Biochemist: What surface does this minibinder cover on its target, a bacterial peptidyl-prolyl cis-trans isomerase?

Structural biologist: It covers an extended N-terminal segment, a partly aromatic strand surface and nearby loops. All structures and binding effects here come from computation, not measurement.

Biochemist: The target sequence is: MQEIGATKSINVPKRKPMPKAPADVAGPPADAQVTASGLASKVLKKGDGGKRPQLTDVVTVHYTGWQTNGKGFDSSVARGKPATFPLNRVIAGWSEGVQLMTIGEERRFWIPENLAYKGRQGAPQGMLVFDVELLEIK

The starting binder is: MEFDEEEFLRRFEEASEDEAYALIQELLRYLREELGFEVEDYGIFEFIEDEDGNFWELVYAYIEDEDGEEYALAAILEVDGEPYRTLQIVRPSQ

The predicted pose of the binder on its target:
Amino acid sequence: MQEIGATKSINVPKRKPMPKAPADVAGPPADAQVTASGLASKVLKKGDGGKRPQLTDVVTVHYTGWQTNGKGFDSSVARGKPATFPLNRVIAGWSEGVQLMTIGEERRFWIPENLAYKGRQGAPQGMLVFDVELLEIK
Amino acid sequence: MEFDEEEFLRRFEEASEDEAYALIQELLRYLREELGFEVEDYGIFEFIEDEDGNFWELVYAYIEDEDGEEYALAAILEVDGEPYRTLQIVRPSQ
Repeated sequence: MQEIGATKSINVPKRKPMPKAPADVAGPPADAQVTASGLASKVLKKGDGGKRPQLTDVVTVHYTGWQTNGKGFDSSVARGKPATFPLNRVIAGWSEGVQLMTIGEERRFWIPENLAYKGRQGAPQGMLVFDVELLEIK
Repeated sequence: MEFDEEEFLRRFEEASEDEAYALIQELLRYLREELGFEVEDYGIFEFIEDEDGNFWELVYAYIEDEDGEEYALAAILEVDGEPYRTLQIVRPSQ
């Protein structure tokens, strides 16, 4: 976790290579689970089968995000440290999708644009693909 | 165009959420197109928890100048859901 102290200094970690995009980055495979919202996902690694995050929780994850052409745009793995998110402050596809997970689970999400950044200027556009590993529910 | 850092920062500090994202994009475009820096297409969005338990919403983008020196634009957007806007250019560190 990057710490911001009383001086409001911001520490940014050195960049590391982005993880390679998955073979199915272009769109959800036929065996992907699709919810009523249109969120598609696939379990890559089973979790402990226990508690699932609630919308009001803070979670710690490793994640990598790609656009459907395979270009990576963000990764906690590339930064060398897990990321912590209040689940009600992230894009809607994350808010819904991470609530499906248990600790230790790794899951791939195909998030349609209406559940992602919705065309917001300065953000990745279109469908986004994330691999998310749930490490902790705080 | 000449870039007025103090005026830009003032605009950023007073911006709404959508305006702040647009201003970050404006700055990244200026760096890329007017100064010729290599700049990431998108900022990295992160929440971080400070030592008092407050959550900071921030965006940072990696910048490489013409000499190959690496920097990052780092922008704070909110603290615990309340607008708090500042930004700086820093050297990435371990």

I'll name mutations in the binder and their contact partners in the target. First is Y21D+Y42F+E49Q. Y21 rests against R120, Y42 contacts Q67, A123 and P124, and E49 pairs with K138. Does this mutant damage binding?

Structural biologist: It doesn't; predicted binding improves, making it the current lead. D21 forms a salt bridge with R120. F42 trades the Q67 hydrogen bond for packing against K71 and F73, while Q49 lets go of K138. The binder's G43 and F45 also engage the target's 120–123 loop. A closer fit there may help, though no mutation is isolated.

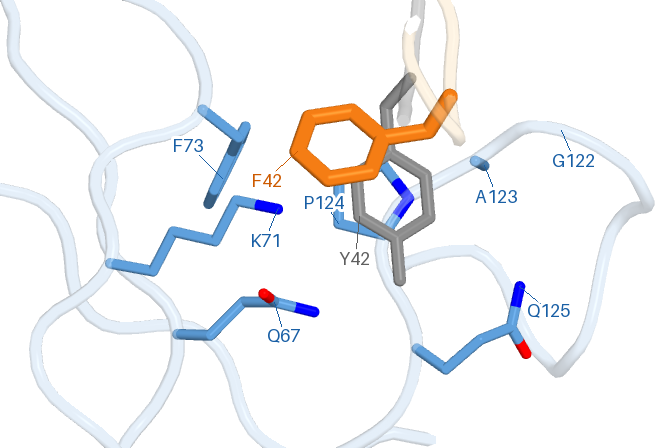
Y42F near target Q67, F73, A123 and P124, with the old side chain gray, the new orange and target residues blue. The close-ups each come from a single predicted structure, whose polar contacts are dashed; the description keeps to bonds found in a majority of the models.

Biochemist: On strand 4, T86 grazes G5 and A6, while Q88 contacts E3, A6 and I10 and hydrogen-bonds to K8's backbone. How does T86K+Q88E look?

Structural biologist: Poor; predicted binding deteriorates. K86 finds no steady partner and E88 keeps only I10, suggesting a looser hold on the N-terminal segment.

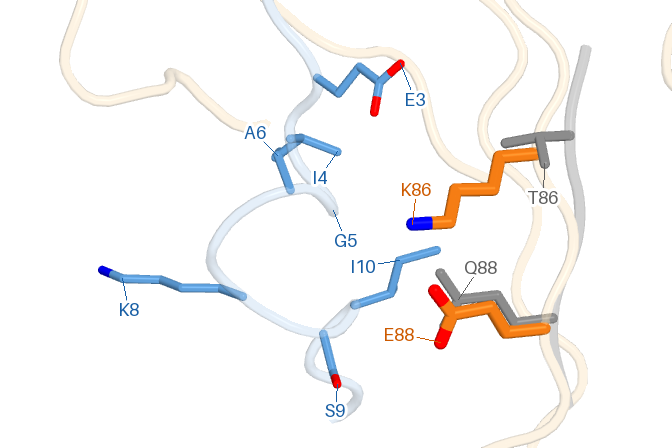
T86K+Q88E near target G5, A6, K8 and I10.

Biochemist: D41 brushes K71 and G122; Y60 lies against V12 and P13. True or false: D41P+Y60L favors binding over the current lead.

Structural biologist: False; it is predicted to be far worse, with no reliable placement. Proline could distort the loop, or leucine cover less than the ring.

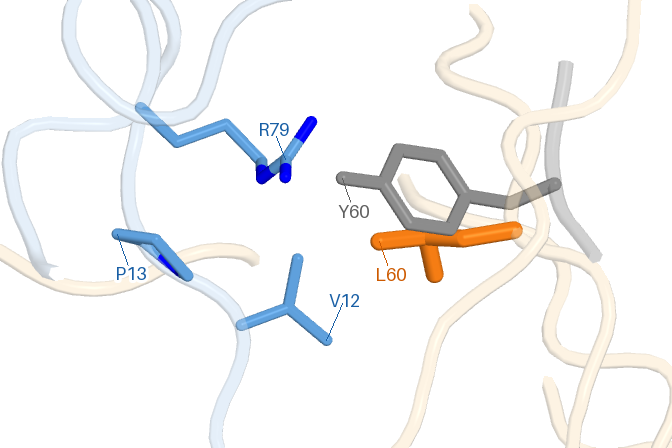
Y60L beside target V12, P13 and R79.

Biochemist: Helix residue E5 grazes I4, and Q88 still holds the N-terminal segment. Does E5K+Q88E damage binding?

Structural biologist: It does, severely, in the prediction. K5 has no lasting contact, while E88 packs on I10 and hydrogen-bonds to its backbone. These contacts don't explain so large a drop.

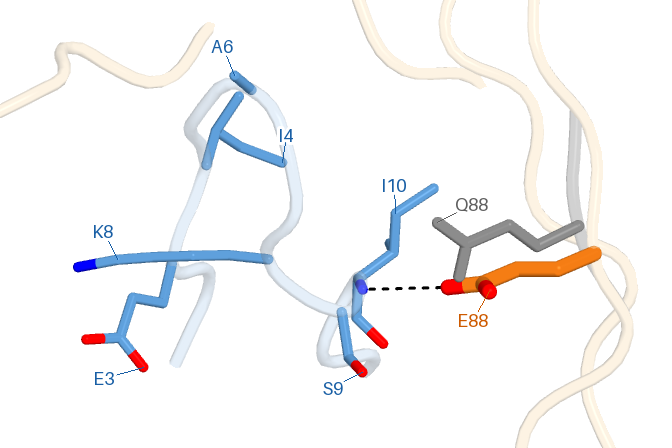
Q88E near target E3, K8 and I10.

Biochemist: What about F42N+Y84S+Q88M? F42 contacts K71, F73, A123 and P124, Y84 skims T7, and Q88 is as before.

Structural biologist: Very poor; no dependable complex is predicted. Losing F42's nonpolar ring is one plausible cause among the three changes.

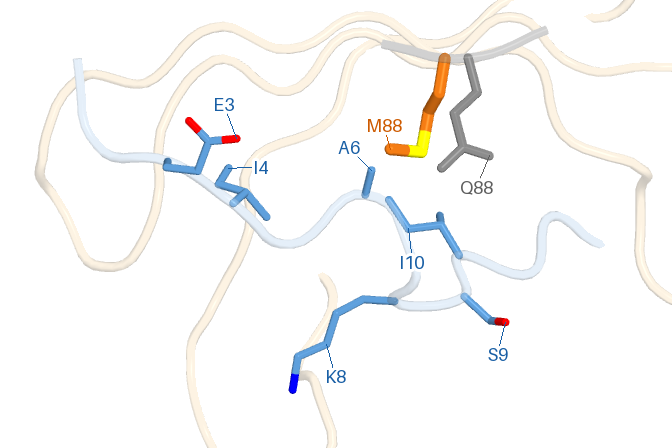
Q88M near target A6, K8 and I10.

Biochemist: A61, on strand 2, has no steady partner. True or false: A61Y+Q88E, again replacing the glutamine beside K8 and I10, favors binding.

Structural biologist: True; the predicted gain is large, and this becomes the current lead. Y61 reaches G122, and E88 bonds to I10's backbone. Glycine leaves room for a ring to lie close, which may help. Q88E also appears in two weaker mutants, so its effect remains uncertain.

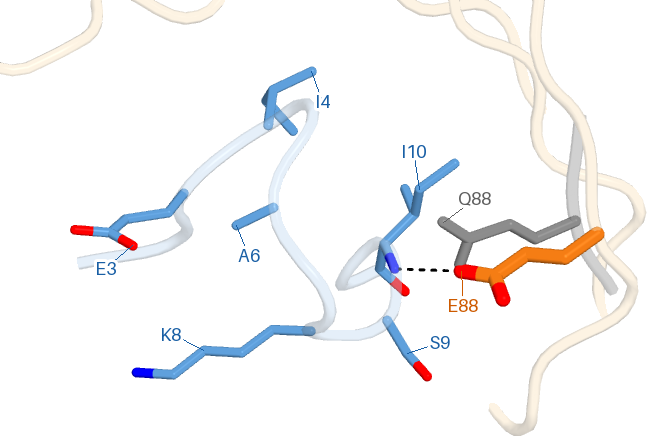
Q88E beside target K8, S9 and I10.

Biochemist: E57 pairs with R89 and R120, and E88 holds I10. Is E57I+E88R damaging?

Structural biologist: It is; modelled binding suffers. I57 only grazes R89, and R88 only grazes I10. The lost salt bridges and backbone hydrogen bond probably matter.

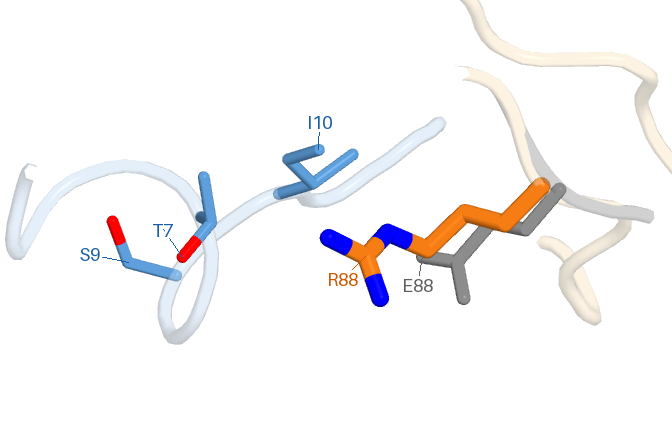
E88R near target T7, S9 and I10.

Biochemist: D18 brushes Q121, F45 nestles against Y117, R120, G122 and A123, and E78 pairs with R89. How does D18L+F45K+E78W look?

Structural biologist: Very poor; predicted binding falls sharply. L18 has no stable contact, K45 leaves the loop, and W78 cannot form the salt bridge. Shedding an acid while adding a lysine probably suits this arginine-bearing surface badly.

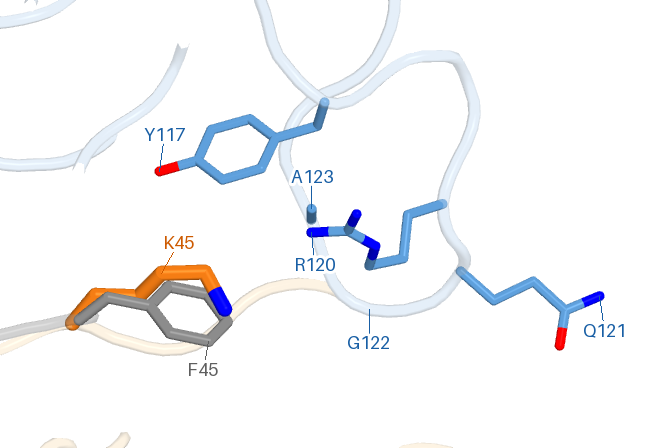
F45K beside target Y117, R120 and A123.

Biochemist: E40 forms a salt bridge with R15, while the binder's L58 has no steady partner. True or false: E40S+L58Q favors binding.

Structural biologist: False; predicted binding is about the same, so the current lead stays. S40 merely brushes R15, and Q58 brushes I10 and N11. That bridge seems dispensable, though a new one between binder E46 and target R79 may compensate.

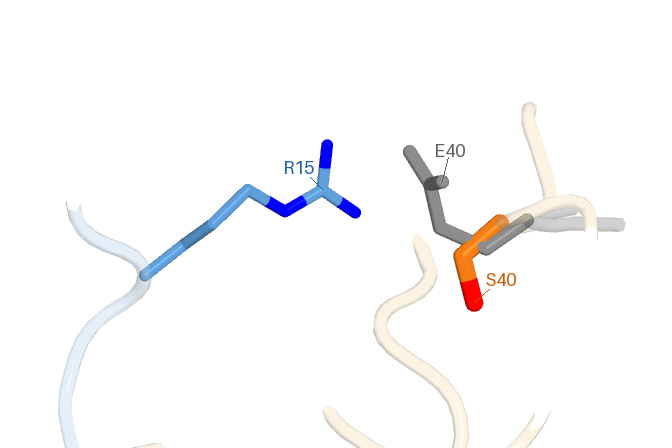
E40S beside target R15.

Biochemist: Y61 covers G122, E70 skims R15, and A74 sits against I10. Does Y61M+E70F+A74S hurt?

Structural biologist: It does, badly; the prediction finds no convincing arrangement. Removing the ring at G122 or putting a hydroxyl against nonpolar I10 could contribute.

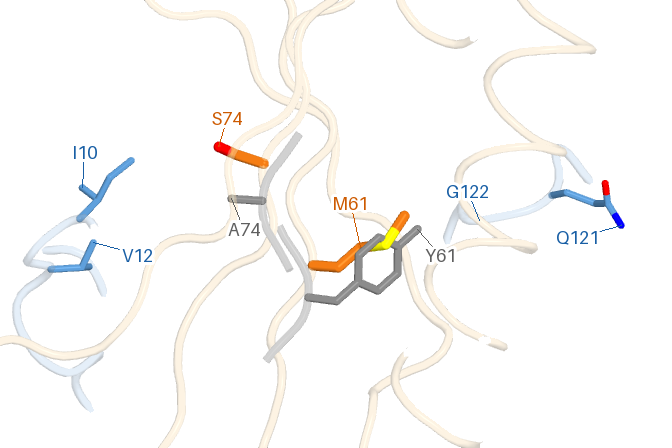
Y61M+A74S near target I10, V12 and G122.

Biochemist: F45 holds the R120 loop. Y62 and P92 flank V12 and K14, with Y62 also contacting R15 and P13's backbone. What is the outlook for F45E+Y62Q+P92E?

Structural biologist: Bleak; predicted binding is far worse, and the binder's position is uncertain. Polar replacements presumably strip packing from both regions.

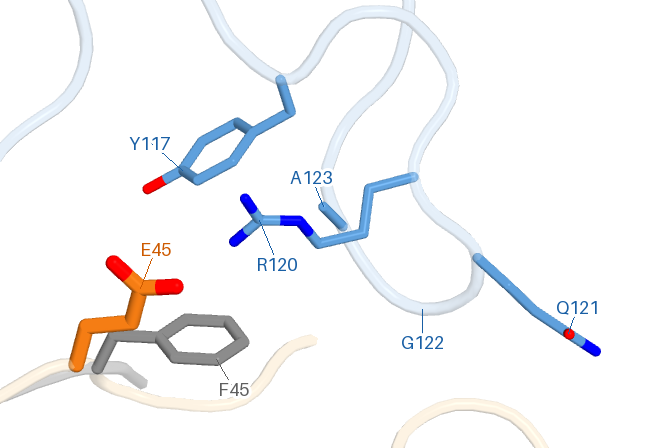
F45E near target Y117, R120 and A123.

Biochemist: Q25 touches Q121, F45 the surrounding loop, and E88 touches I10. True or false: Q25M+F45Y+E88K favors binding.

Structural biologist: False; it is expected to weaken binding. M25 adds G122 and Y45 keeps most of the ring's contacts, but K88 releases I10. Binder E57 also loses R120, and these losses may outweigh the gains.

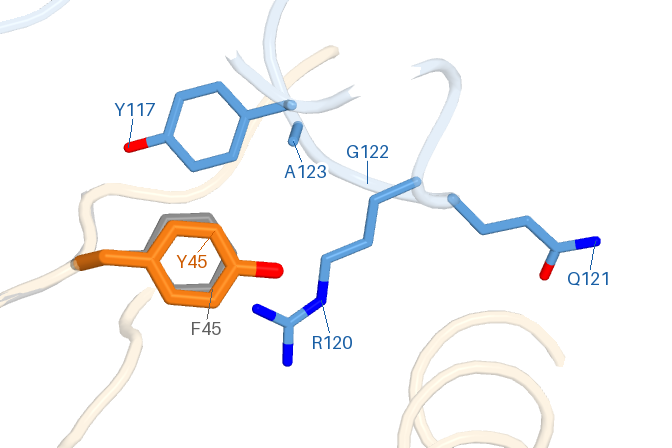
F45Y beside target Y117, R120 and A123.

Biochemist: On strand 3, E70 grazes R15 and A72 abuts V12. Would E70Y+A72E impair binding?

Structural biologist: It would, greatly; no credible complex is predicted. A larger, charged residue probably fits badly where alanine meets valine.

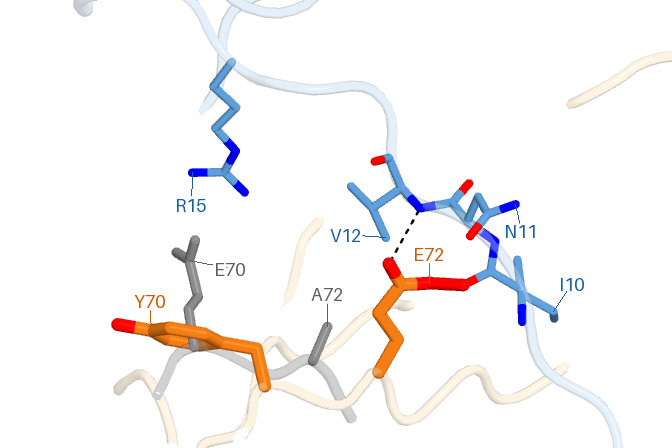
E70Y+A72E near target V12 and R15.

Biochemist: How does L58N+L77Y+E88A look? L58 lacks a steady partner, L77 skims R120, and E88 bonds to I10.

Structural biologist: Very poor, with no trustworthy pose predicted. Alanine cannot make a side-chain hydrogen bond, and replacing the leucines might disturb the binder's own sheet.

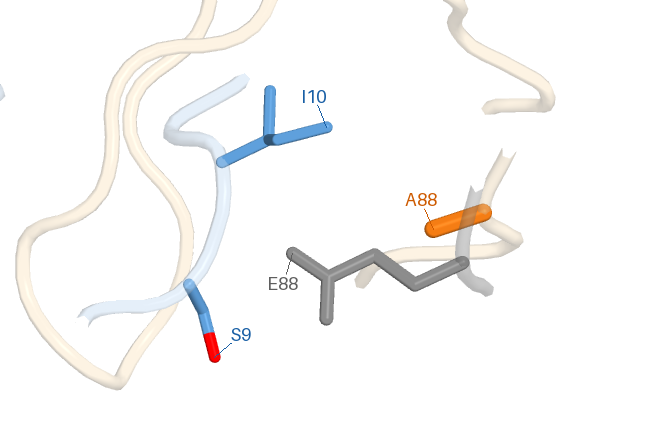
E88A, laid onto the earlier design's pose, near target S9 and I10.

Biochemist: Q25, F45 and Y61 all contact the loop around Q121 and G122. True or false: Q25T+F45H+Y61N favors binding.

Structural biologist: False; predicted binding drops steeply. T25 and H45 make only glancing contacts, and N61 nothing steady. Smaller polar groups apparently cover this loop poorly.

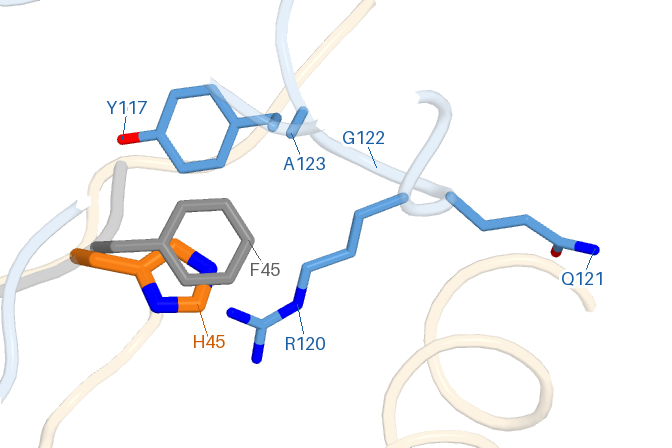
F45H near target Y117, R120 and G122.

Biochemist: G43 bonds backbone to backbone with G122, as S93 does with V12 and K14, where P92 also packs. Does G43N+P92W+S93V damage binding?

Structural biologist: It does, heavily; the modelled binder has no well-defined position. Bulkier residues may disrupt the geometry those backbone bonds need.

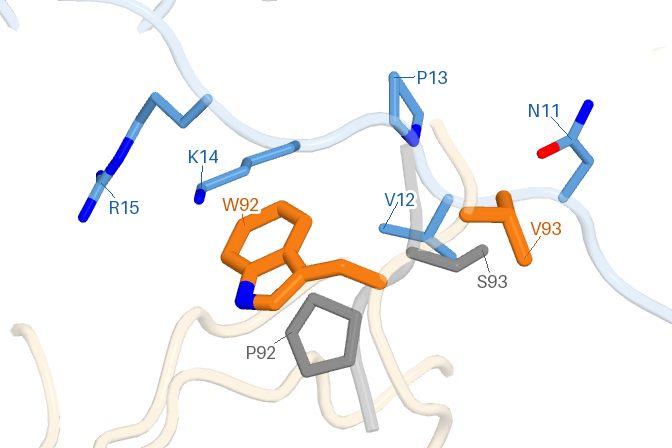
P92W+S93V beside target V12, P13 and K14.

Biochemist: F47 lies against F85, P86 and R89, Y62 lines V12 through R15, and D80 grazes R89. How does F47D+Y62F+D80S fare?

Structural biologist: Very poorly in the prediction. D47 gains a salt bridge with R89 but abandons F85 and P86, while binder F55 slips off target V58, T84 and F85. F62 still packs but loses the P13 hydrogen bond, and S80 drifts free. The new bridge seemingly cannot offset these losses.

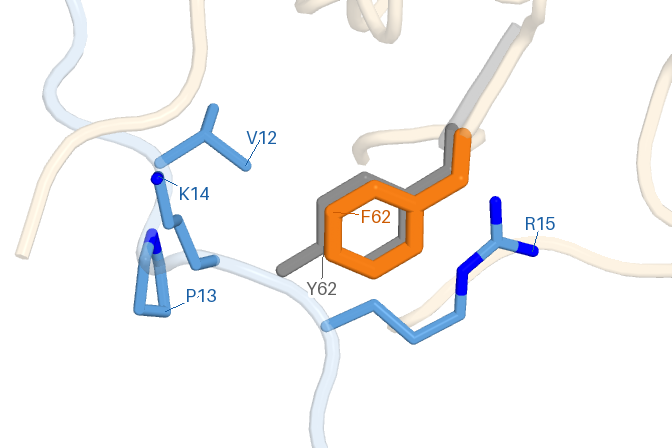
Y62F beside target V12, P13, K14 and R15.

Biochemist: F45 covers the R120 loop, E70 brushes R15, and S93's backbone pairs with V12 and K14. True or false: F45V+E70P+S93M favors binding.

Structural biologist: False; computed binding weakens. M93 preserves the backbone bonds and P70 has no steady partner. V45 loses the loop, probably because it is too short.

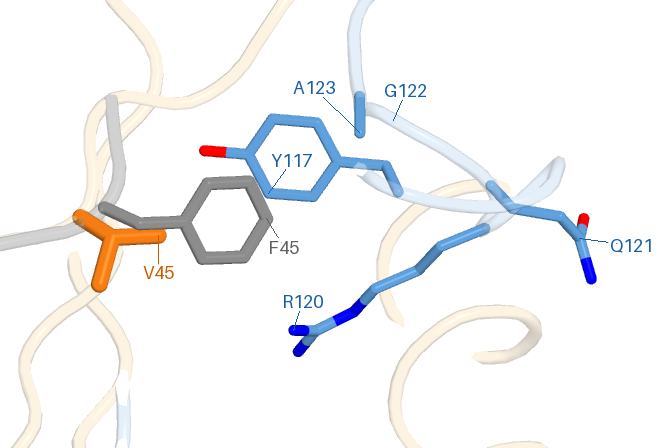
F45V near target Y117, R120 and A123.

Biochemist: E40 pairs with R15, while E46 skims R79 and E70 skims R15. Is E40D+E46R+E70I harmful?

Structural biologist: It isn't; predicted binding holds about steady, and the current lead stays. D40 keeps the bridge, and I70 makes no lasting contact. R46 pairs with target E3 but approaches positive R79, so attraction and repulsion may cancel.

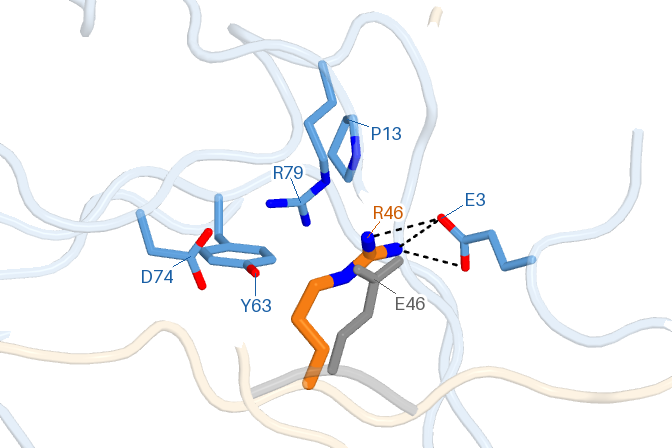
E46R near target E3, D74 and R79.

Biochemist: Which design is best overall?

Structural biologist: The one carrying Y21D+Y42F+E49Q+A61Y+Q88E, predicted to bind far better than the start, with a confidently modelled interface: MEFDEEEFLRRFEEASEDEADALIQELLRYLREELGFEVEDFGIFEFIQDEDGNFWELVYYYIEDEDGEEYALAAILEVDGEPYRTLEIVRPSQ

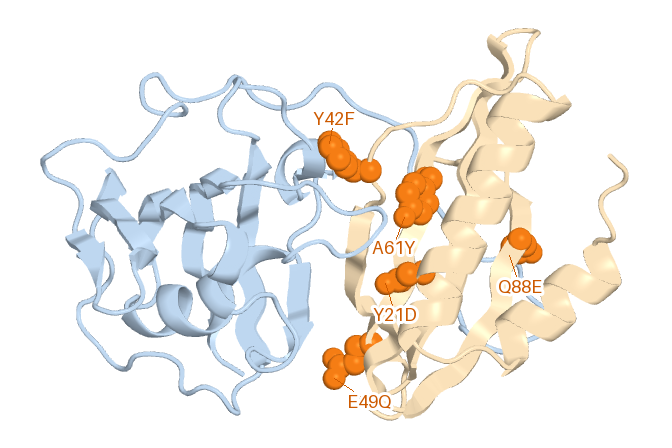
The whole final complex, target pale blue and binder pale orange, with side chains that differ from the start as orange spheres.

Biochemist: What does this target want from a binder?

Structural biologist: Since mutations come in groups, individual preferences are inferences. The predictions favor aromatic rings at binder positions 42, 45 and 61, with glycine at 43, around the target's 117–124 region. They favor phenylalanines at 47 and 55 against target F85 and P86, and acids at 21, 57 and 78 facing target R89 and R120.

Along target I10 through R15, they favor binder tyrosines at 60 and 62, alanines at 72 and 74, proline at 92, backbone pairing at 93 and a hydrogen-bonding side chain at 88. Binder positions 40, 46 and 70 look more tolerant. The predictions argue against swapping interface rings for small or charged groups, crowding target V12, and placing a positive charge at binder position 88.